Nanobody changes at the surface of an ArnR1-like winged helix-turn-helix protein

The binder covers a patch of helix, strand and loop on the ArnR1-like winged helix-turn-helix domain-containing protein of Sulfodiicoccus acidiphilus. All structures and binding effects here are computed predictions, not laboratory measurements.

Target sequence: MRMLNKRELAIYLELRRKFGYLPFNIGDALSHMRPYFSPKVVLSVLRYLIKSGLVSEIDNFTFKLNDLEDYLFIDVVYPYLLRKASLRRRSQR

Starting nanobody: QVQLQESGGGLVQPGGSLRLSCAASGTTHPIYMLGWYRQAPGKERELVASIIYDEWIKYAESVEGRFTISRDNVKNTLYLQMNSLKPEDTAMYYCRDVDTDSWGQGTQVTVSS

Predicted complex (target, then binder):
Amino acid sequence: MRMLNKRELAIYLELRRKFGYLPFNIGDALSHMRPYFSPKVVLSVLRYLIKSGLVSEIDNFTFKLNDLEDYLFIDVVYPYLLRKASLRRRSQR
Amino acid sequence: QVQLQESGGGLVQPGGSLRLSCAASGTTHPIYMLGWYRQAPGKERELVASIIYDEWIKYAESVEGRFTISRDNVKNTLYLQMNSLKPEDTAMYYCRDVDTDSWGQGTQVTVSS
């Protein structure tokens, strides 16, 4: 899974601010985001967030957010630290 | 106030086809979040197919590959093409505008020999 871009992070974090980790209706999410992004853009990002595990689909119209910190640790922080540890081992040989 | 009117139901033999329509009125803008539901006697109403902004189309497992949801934004009309119909598809079919939680009155589909 690739790192989230600025648009994806903004949409995730704004939805997190509005709804927390509570279930939300897709219509309410699209309406809330309307001042910033078209429904097409928001739906495209939501599809990727579901694929990445940051959003869970409860039913066709109801969703919830998952913890961003777990995503950042698993997909960004830990791989970066492992690479740094590998580089240090090589330079110390 | 959005008003929804289903049509196209009827009696058909197993393996046959029907095309349901849902005409929307009482609004000046397109309806983008729509679903088809069905309710068989003695059962709970279930989602059959949904479409959101032509980008997000989903089907119930029991109808996938046989049913196709579509819409005409100019006519503000939702369609459900039902192919390879089975007796278990017999139900009252409803369309729903998800944004306003508005329902039509339903159209009966009966599949029997």

Numbering is sequential along each chain rather than by an antibody scheme. All changes are in the binder, and each variant is made from, and compared with, the best design so far, initially the starting nanobody.

1. What do S50G in CDR2 and R96S in CDR3 do? Result: Predicted binding is reduced, and the variant has no reliable pose. Binder S50 normally hydrogen-bonds to target N60 and rests against target F61, while binder R96 has no steady contact. Losing the serine hydroxyl may matter, though its effect is not isolated.

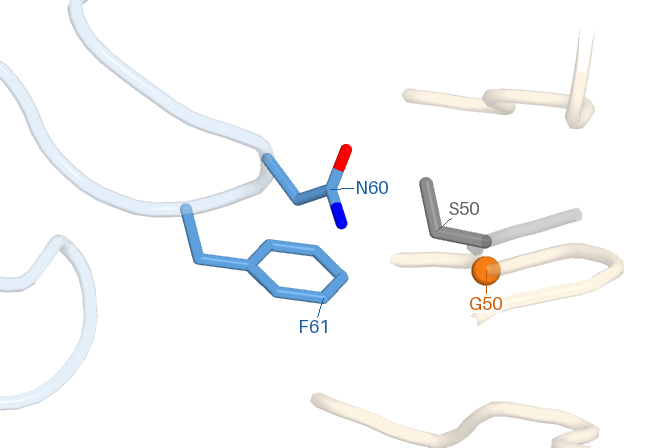
S50G beside target N60 and F61, with the old side chain gray, the new one orange and target residues blue. These views use one predicted model apiece and draw its polar contacts as dashes; the text follows the consensus of the predictions, so the two can differ.

2. How does the binder fare with L34T in CDR1 plus Y53S and E55Y in CDR2? Result: It underperforms in silico, with its placement uncertain. Serine is probably too small to replace the binder Y53 ring against target L30, P39 and L43. Tyrosine at 55 cannot keep the salt bridge to target K40, while binder L34 only grazes target F61.

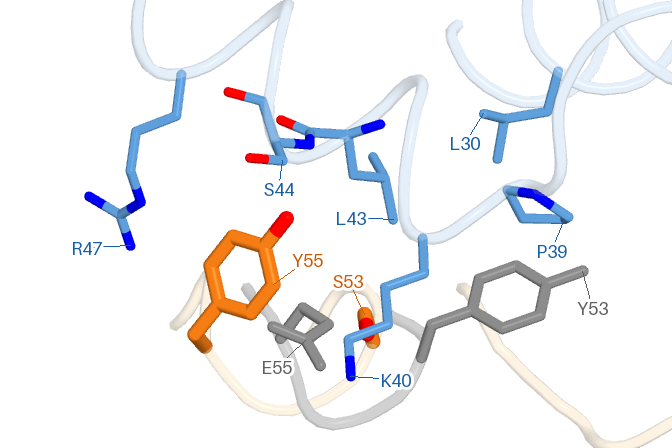
E55Y and Y53S near target L30, P39, K40, L43 and R47.

3. What follows from M33Q in CDR1 with W56I in CDR2? Result: Predicted binding is essentially unchanged, and neither change is kept. Binder position 33 trades contact with target G27 for a hydrogen bond to target N25 and packing against I26 and F61. At binder position 56, isoleucine meets only target R47, where tryptophan reaches L43, L46, I50 and F63. Binder Y32 also takes over target L30 and P39 from binder Y53, so gains and losses may cancel.

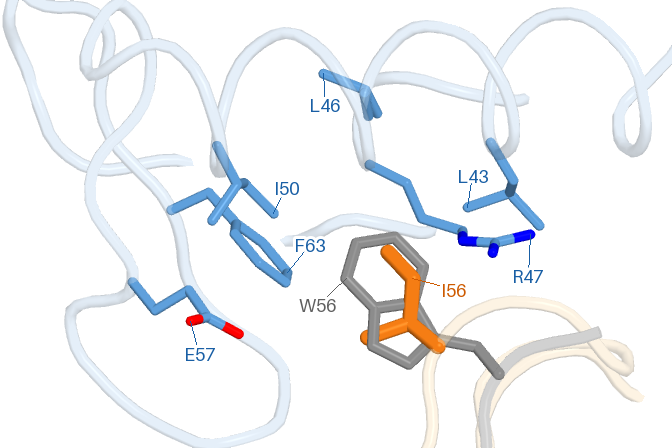
W56I among target L43, L46, R47, I50 and F63.

4. What is the effect of H29R and L34A in CDR1 with W56F? Result: The predicted effect is positive, and all three changes are carried forward. Binder F56 keeps the tryptophan's contacts with target L43, L46, I50 and F63 and adds R47, suggesting that a single ring suits this largely hydrophobic patch. Binder position 29 remains without steady contact and 34 stays marginal, but either could contribute indirectly.

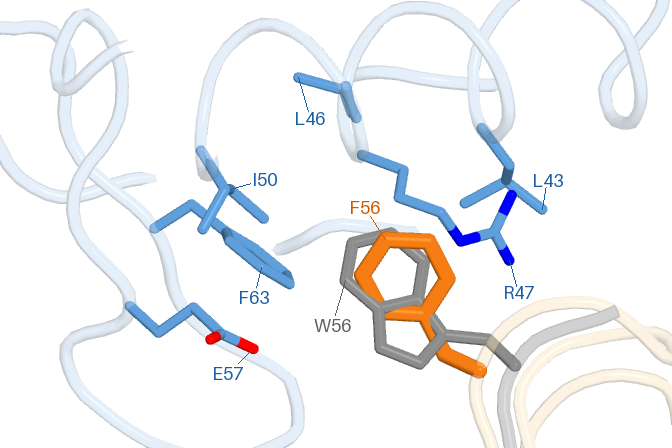
W56F among target L43, L46, R47, I50 and F63.

5. What happens with I52H, Y53M and F56D, all in CDR2? Result: Predicted binding is sharply reduced, and no dependable pose emerges. Binder I52 packs against target I26, L43 and F61, flanked by the rings at 53 and 56. The variant removes both rings and brings polar or charged groups to a greasy surface, a likely mismatch.

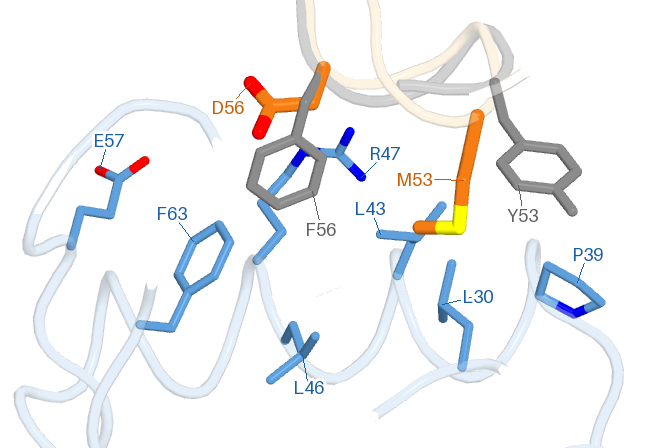
Y53M and F56D overlaid on the earlier design's pose, near target L30, P39, L43 and F63.

6. How do I51G and E55R in CDR2 compare? Result: The variant underperforms badly in silico and cannot be placed with confidence. In the best design so far, binder E55 forms a salt bridge with target R47, which arginine might instead repel. Binder I51 hardly meets the target, but glycine could loosen CDR2.

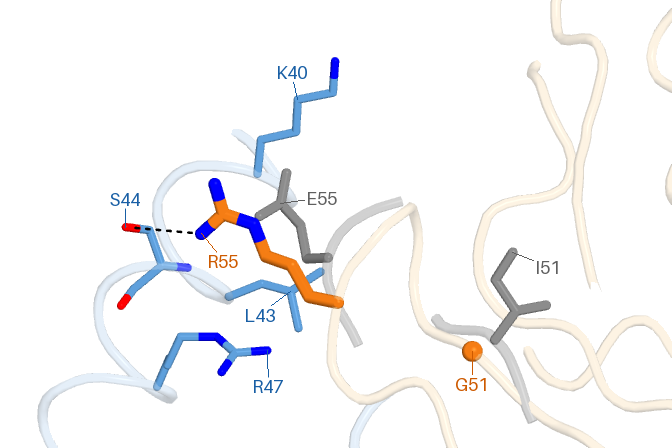
E55R and I51G near target K40, L43, S44 and R47.

7. What about I52M with E55F? Result: The predicted effect is strongly negative, leaving the pose unresolved. Flexible methionine replaces a branched binder side chain lying against target I26, L43 and F61, and a bulky ring replaces the glutamate beside target R47. Both are hydrophobic, so shape may matter as much as greasiness.

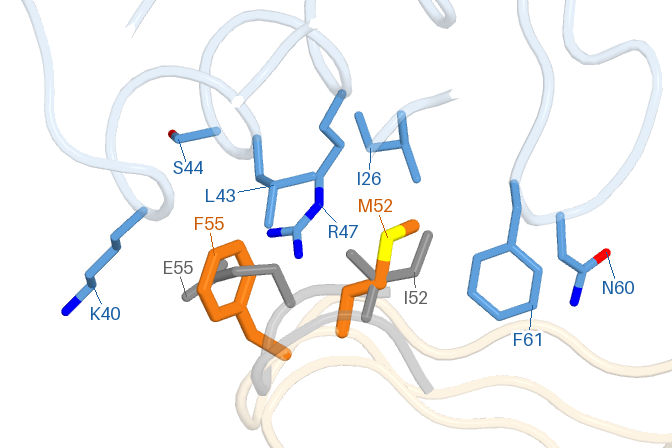
E55F and I52M near target I26, L43, R47 and F61.

8. Where do Y53L and F56S lead? Result: Predicted binding is greatly reduced, with no trustworthy pose. The two original binder rings cover a stretch from target L30 and P39 to I50 and F63. Leucine and especially serine offer less nonpolar surface, which plausibly leaves that stretch poorly covered.

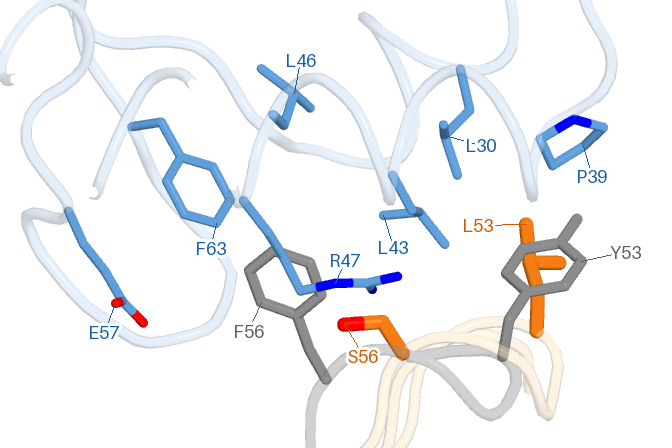
F56S and Y53L near target L30, P39, L43, L46 and F63.

9. What comes of A34V, S50G and F56Y? Result: The variant falls far behind in silico, and its position is uncertain. Glycine again removes the side chain that hydrogen-bonds to target N60, while tyrosine brings a hydroxyl toward the patch around target I50 and F63. Either could be costly, as could extra bulk at marginal binder position 34.

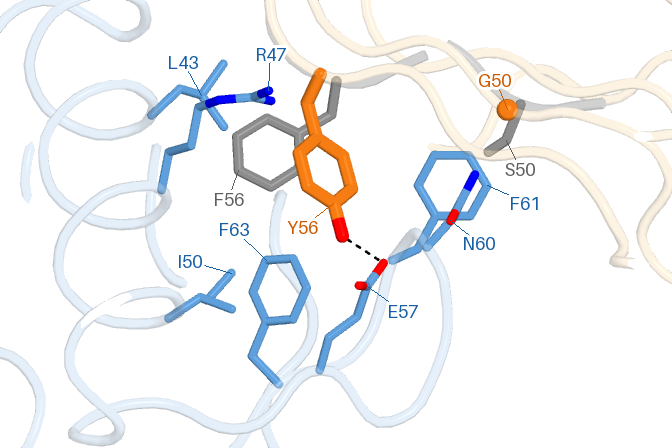
F56Y and S50G near target L43, I50, N60, F61 and F63.

10. How does the design respond to Y32N in CDR1 and E55V? Result: Predicted binding is improved, and both changes are kept. Binder V55 retains the packing on target L43 and the backbone hydrogen bond to target R47, but gives up the salt bridge, which therefore appears dispensable. Binder position 32 has no steady contact before or after, so the contacts leave the gain unexplained.

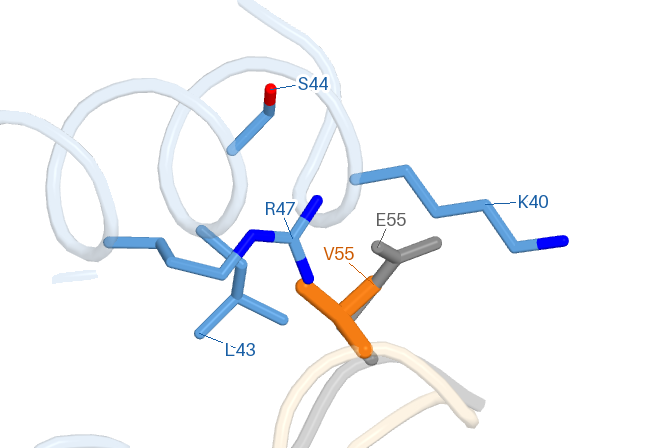
E55V beside target K40, L43, S44 and R47.

11. What do M33L, F56V and the CDR3 change V98I do? Result: The predicted effect is heavily negative, and no clear pose is found. Valine probably cannot span target L43, L46, R47, I50 and F63 as binder F56 does. The other changes alter side chains resting on target G27 and F61 and may share responsibility.

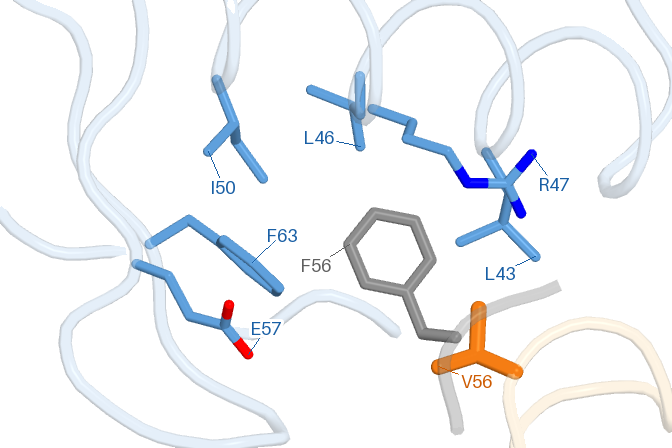
F56V among target L43, L46, R47, I50 and F63.

12. What is the outcome of A34N, I52N and F56Y? Result: The variant underperforms by a wide margin in silico and lacks a credible pose. Asparagine puts a polar amide where binder I52 meets target L43 and F61, possibly without a hydrogen-bond partner. The amide at 34 and the hydroxyl at 56 add further polarity, so no single cause can be assigned.

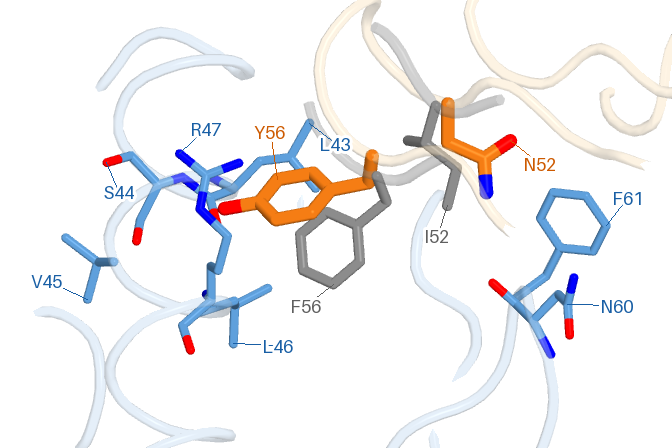
F56Y and I52N overlaid on the earlier design's pose, near target L43, L46, R47 and F61.

13. How does V55D fare alongside F56W? Result: Predicted binding is reduced. Binder D55 only brushes target R47, losing valine's backbone hydrogen bond and its packing on target L43. Tryptophan keeps the hydrophobic contacts at 56 but misses target R47. Binder I52 gains target I26, apparently too little to offset the weaker hold on the helix.

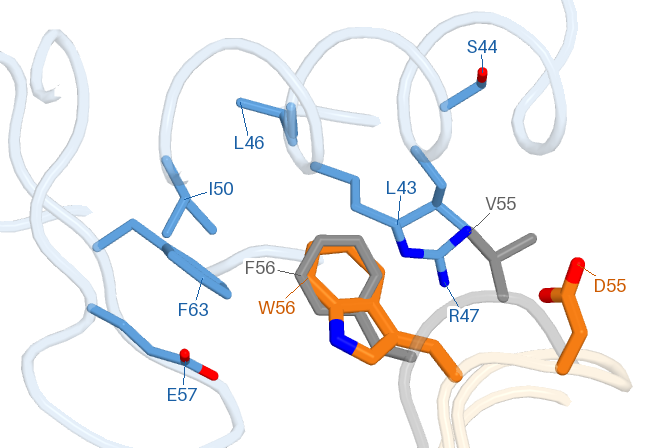
F56W and V55D near target L43, L46, R47, I50 and F63.

14. What follows from A34G, Y53F and F56L? Result: The predicted effect is markedly negative. Binder F53 keeps the tyrosine's contacts with target L30, P39, K40 and L43, and binder position 34 stays marginal. The visible loss is at 56, where leucine no longer reaches target L46 or I50, though the glycine and the missing hydroxyl may also count.

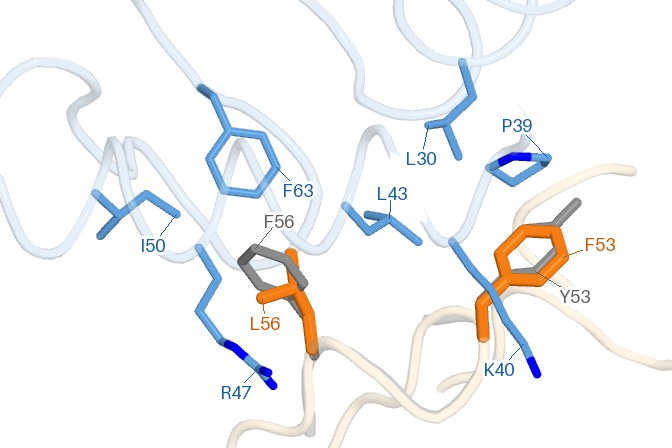
F56L and Y53F near target L30, P39, L43, R47 and F63.

15. What happens with M33I and the CDR3 change D99E? Result: The variant outperforms the best design so far in silico, and both changes are carried forward. Binder I33 leaves target G27 for I26 and F61, and binder I52 also picks up target I26. This nonpolar cluster is the likelier explanation, since binder position 99 has no steady contact either way, but neither change is tried alone.

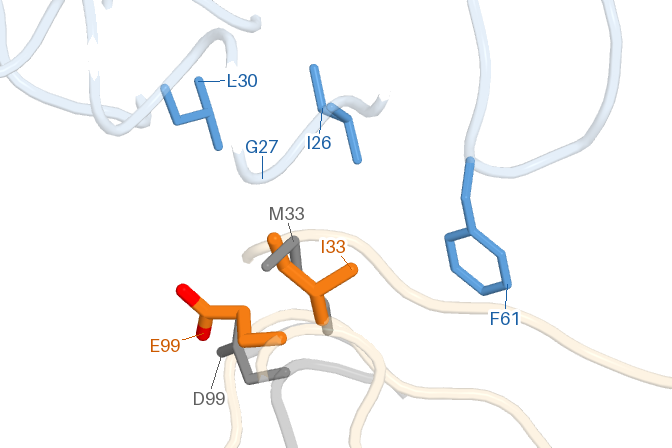
M33I and D99E, with target I26, G27, L30 and F61.

16. How do A34L and F56L perform together? Result: Predicted binding is reduced. Binder L56 holds target L43 and R47 but loses L46, I50 and F63, while binder position 34 still only skims target F61. New packing of binder V55 on target K40 and binder K58 on target E57 seems not to make up for the ring.

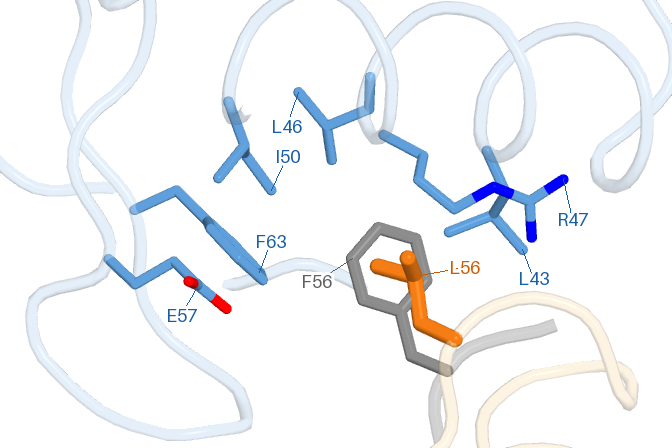
F56L among target L43, L46, R47, I50 and F63.

17. What is the effect of I52L, Y53E and F56I? Result: The variant underperforms in silico. Binder L52 keeps the old contacts and adds target F63, and binder E53 exchanges target L30 for K40. Binder I56, however, retains only target R47. That loss plausibly outweighs the gains, which include binder I33 reaching target L30.

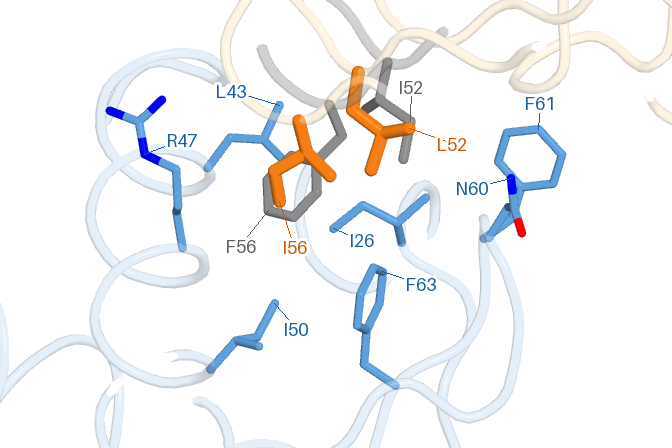
I52L and F56I near target I26, L43, R47, F61 and F63.

18. What do G35R in CDR1 and I51M do? Result: Predicted binding is steeply reduced, with no convincing pose. Both original binder residues make only glancing contact with target F61, so lost contacts explain little. A long, charged arginine may simply not fit where glycine sits.

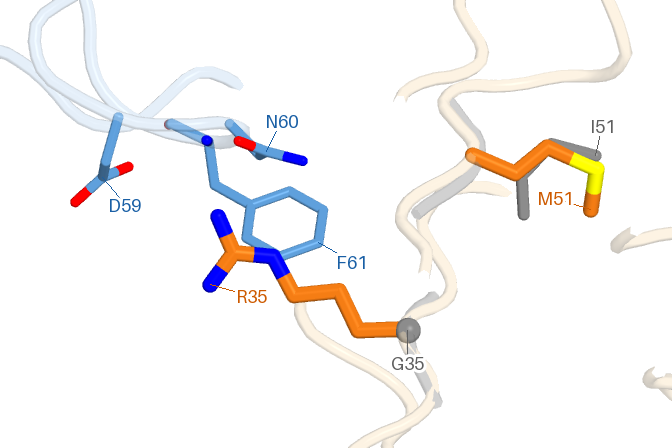
G35R and I51M overlaid on the earlier design's pose, near target D59, N60 and F61.

19. What about G35R with I51V and V55P? Result: The predicted effect is strongly negative, and the pose is undetermined. Arginine may again crowd the area beside target F61, whereas the change at binder position 51 is conservative. Proline restricts the backbone and could disturb the hydrogen bond from binder position 55 to target R47.

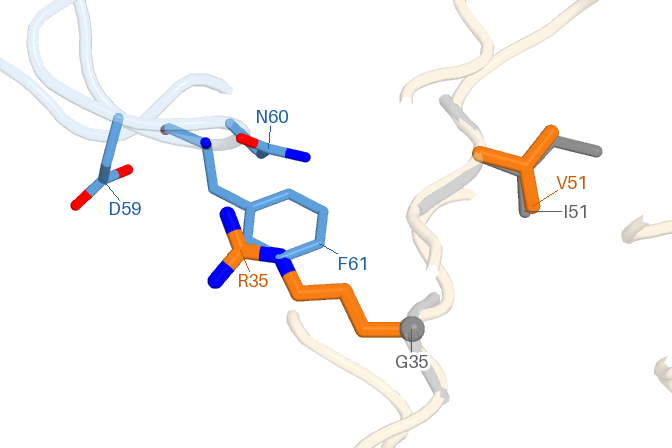
G35R and I51V overlaid on the earlier design's pose, near target D59, N60 and F61.

The best design overall is variant 15, carrying H29R, Y32N, M33I, L34A, E55V, W56F and D99E. It far outperforms the starting nanobody in silico, and its interface is confidently predicted.

Final sequence: QVQLQESGGGLVQPGGSLRLSCAASGTTRPINIAGWYRQAPGKERELVASIIYDVFIKYAESVEGRFTISRDNVKNTLYLQMNSLKPEDTAMYYCRDVETDSWGQGTQVTVSS

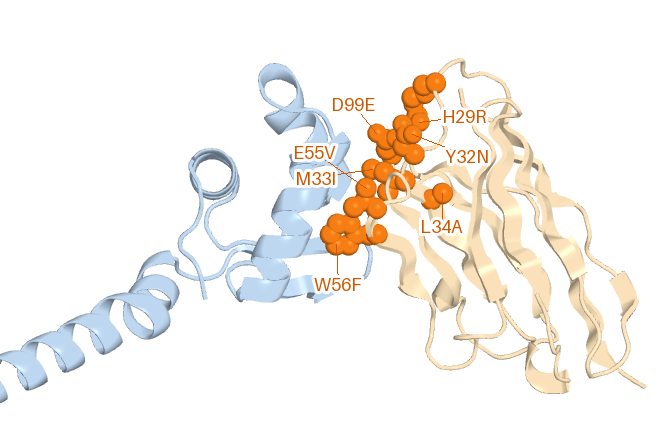
The final complex, with the target pale blue, the binder pale orange and side chains that differ from the start as orange spheres.

For this target, the predictions favor close nonpolar packing, largely from CDR2. They favor phenylalanine at binder position 56 against target L43, L46, R47, I50 and F63, and tyrosine at 53 against target L30, P39 and L43. Branched hydrophobic residues suit binder positions 33 and 52 beside target I26 and F61, with binder L47 and V98 also covering that ring. Compact valine suits binder position 55, whose backbone hydrogen-bonds to target R47. The polar links retained are binder S50 to target N60 and binder K58 to target E57.

The predictions argue against small, aliphatic or polar replacements at binder position 56, polar residues at 52, bulky residues or proline at 55, glycine at 50 and arginine at 35. Because every variant combines changes, these preferences remain inferences.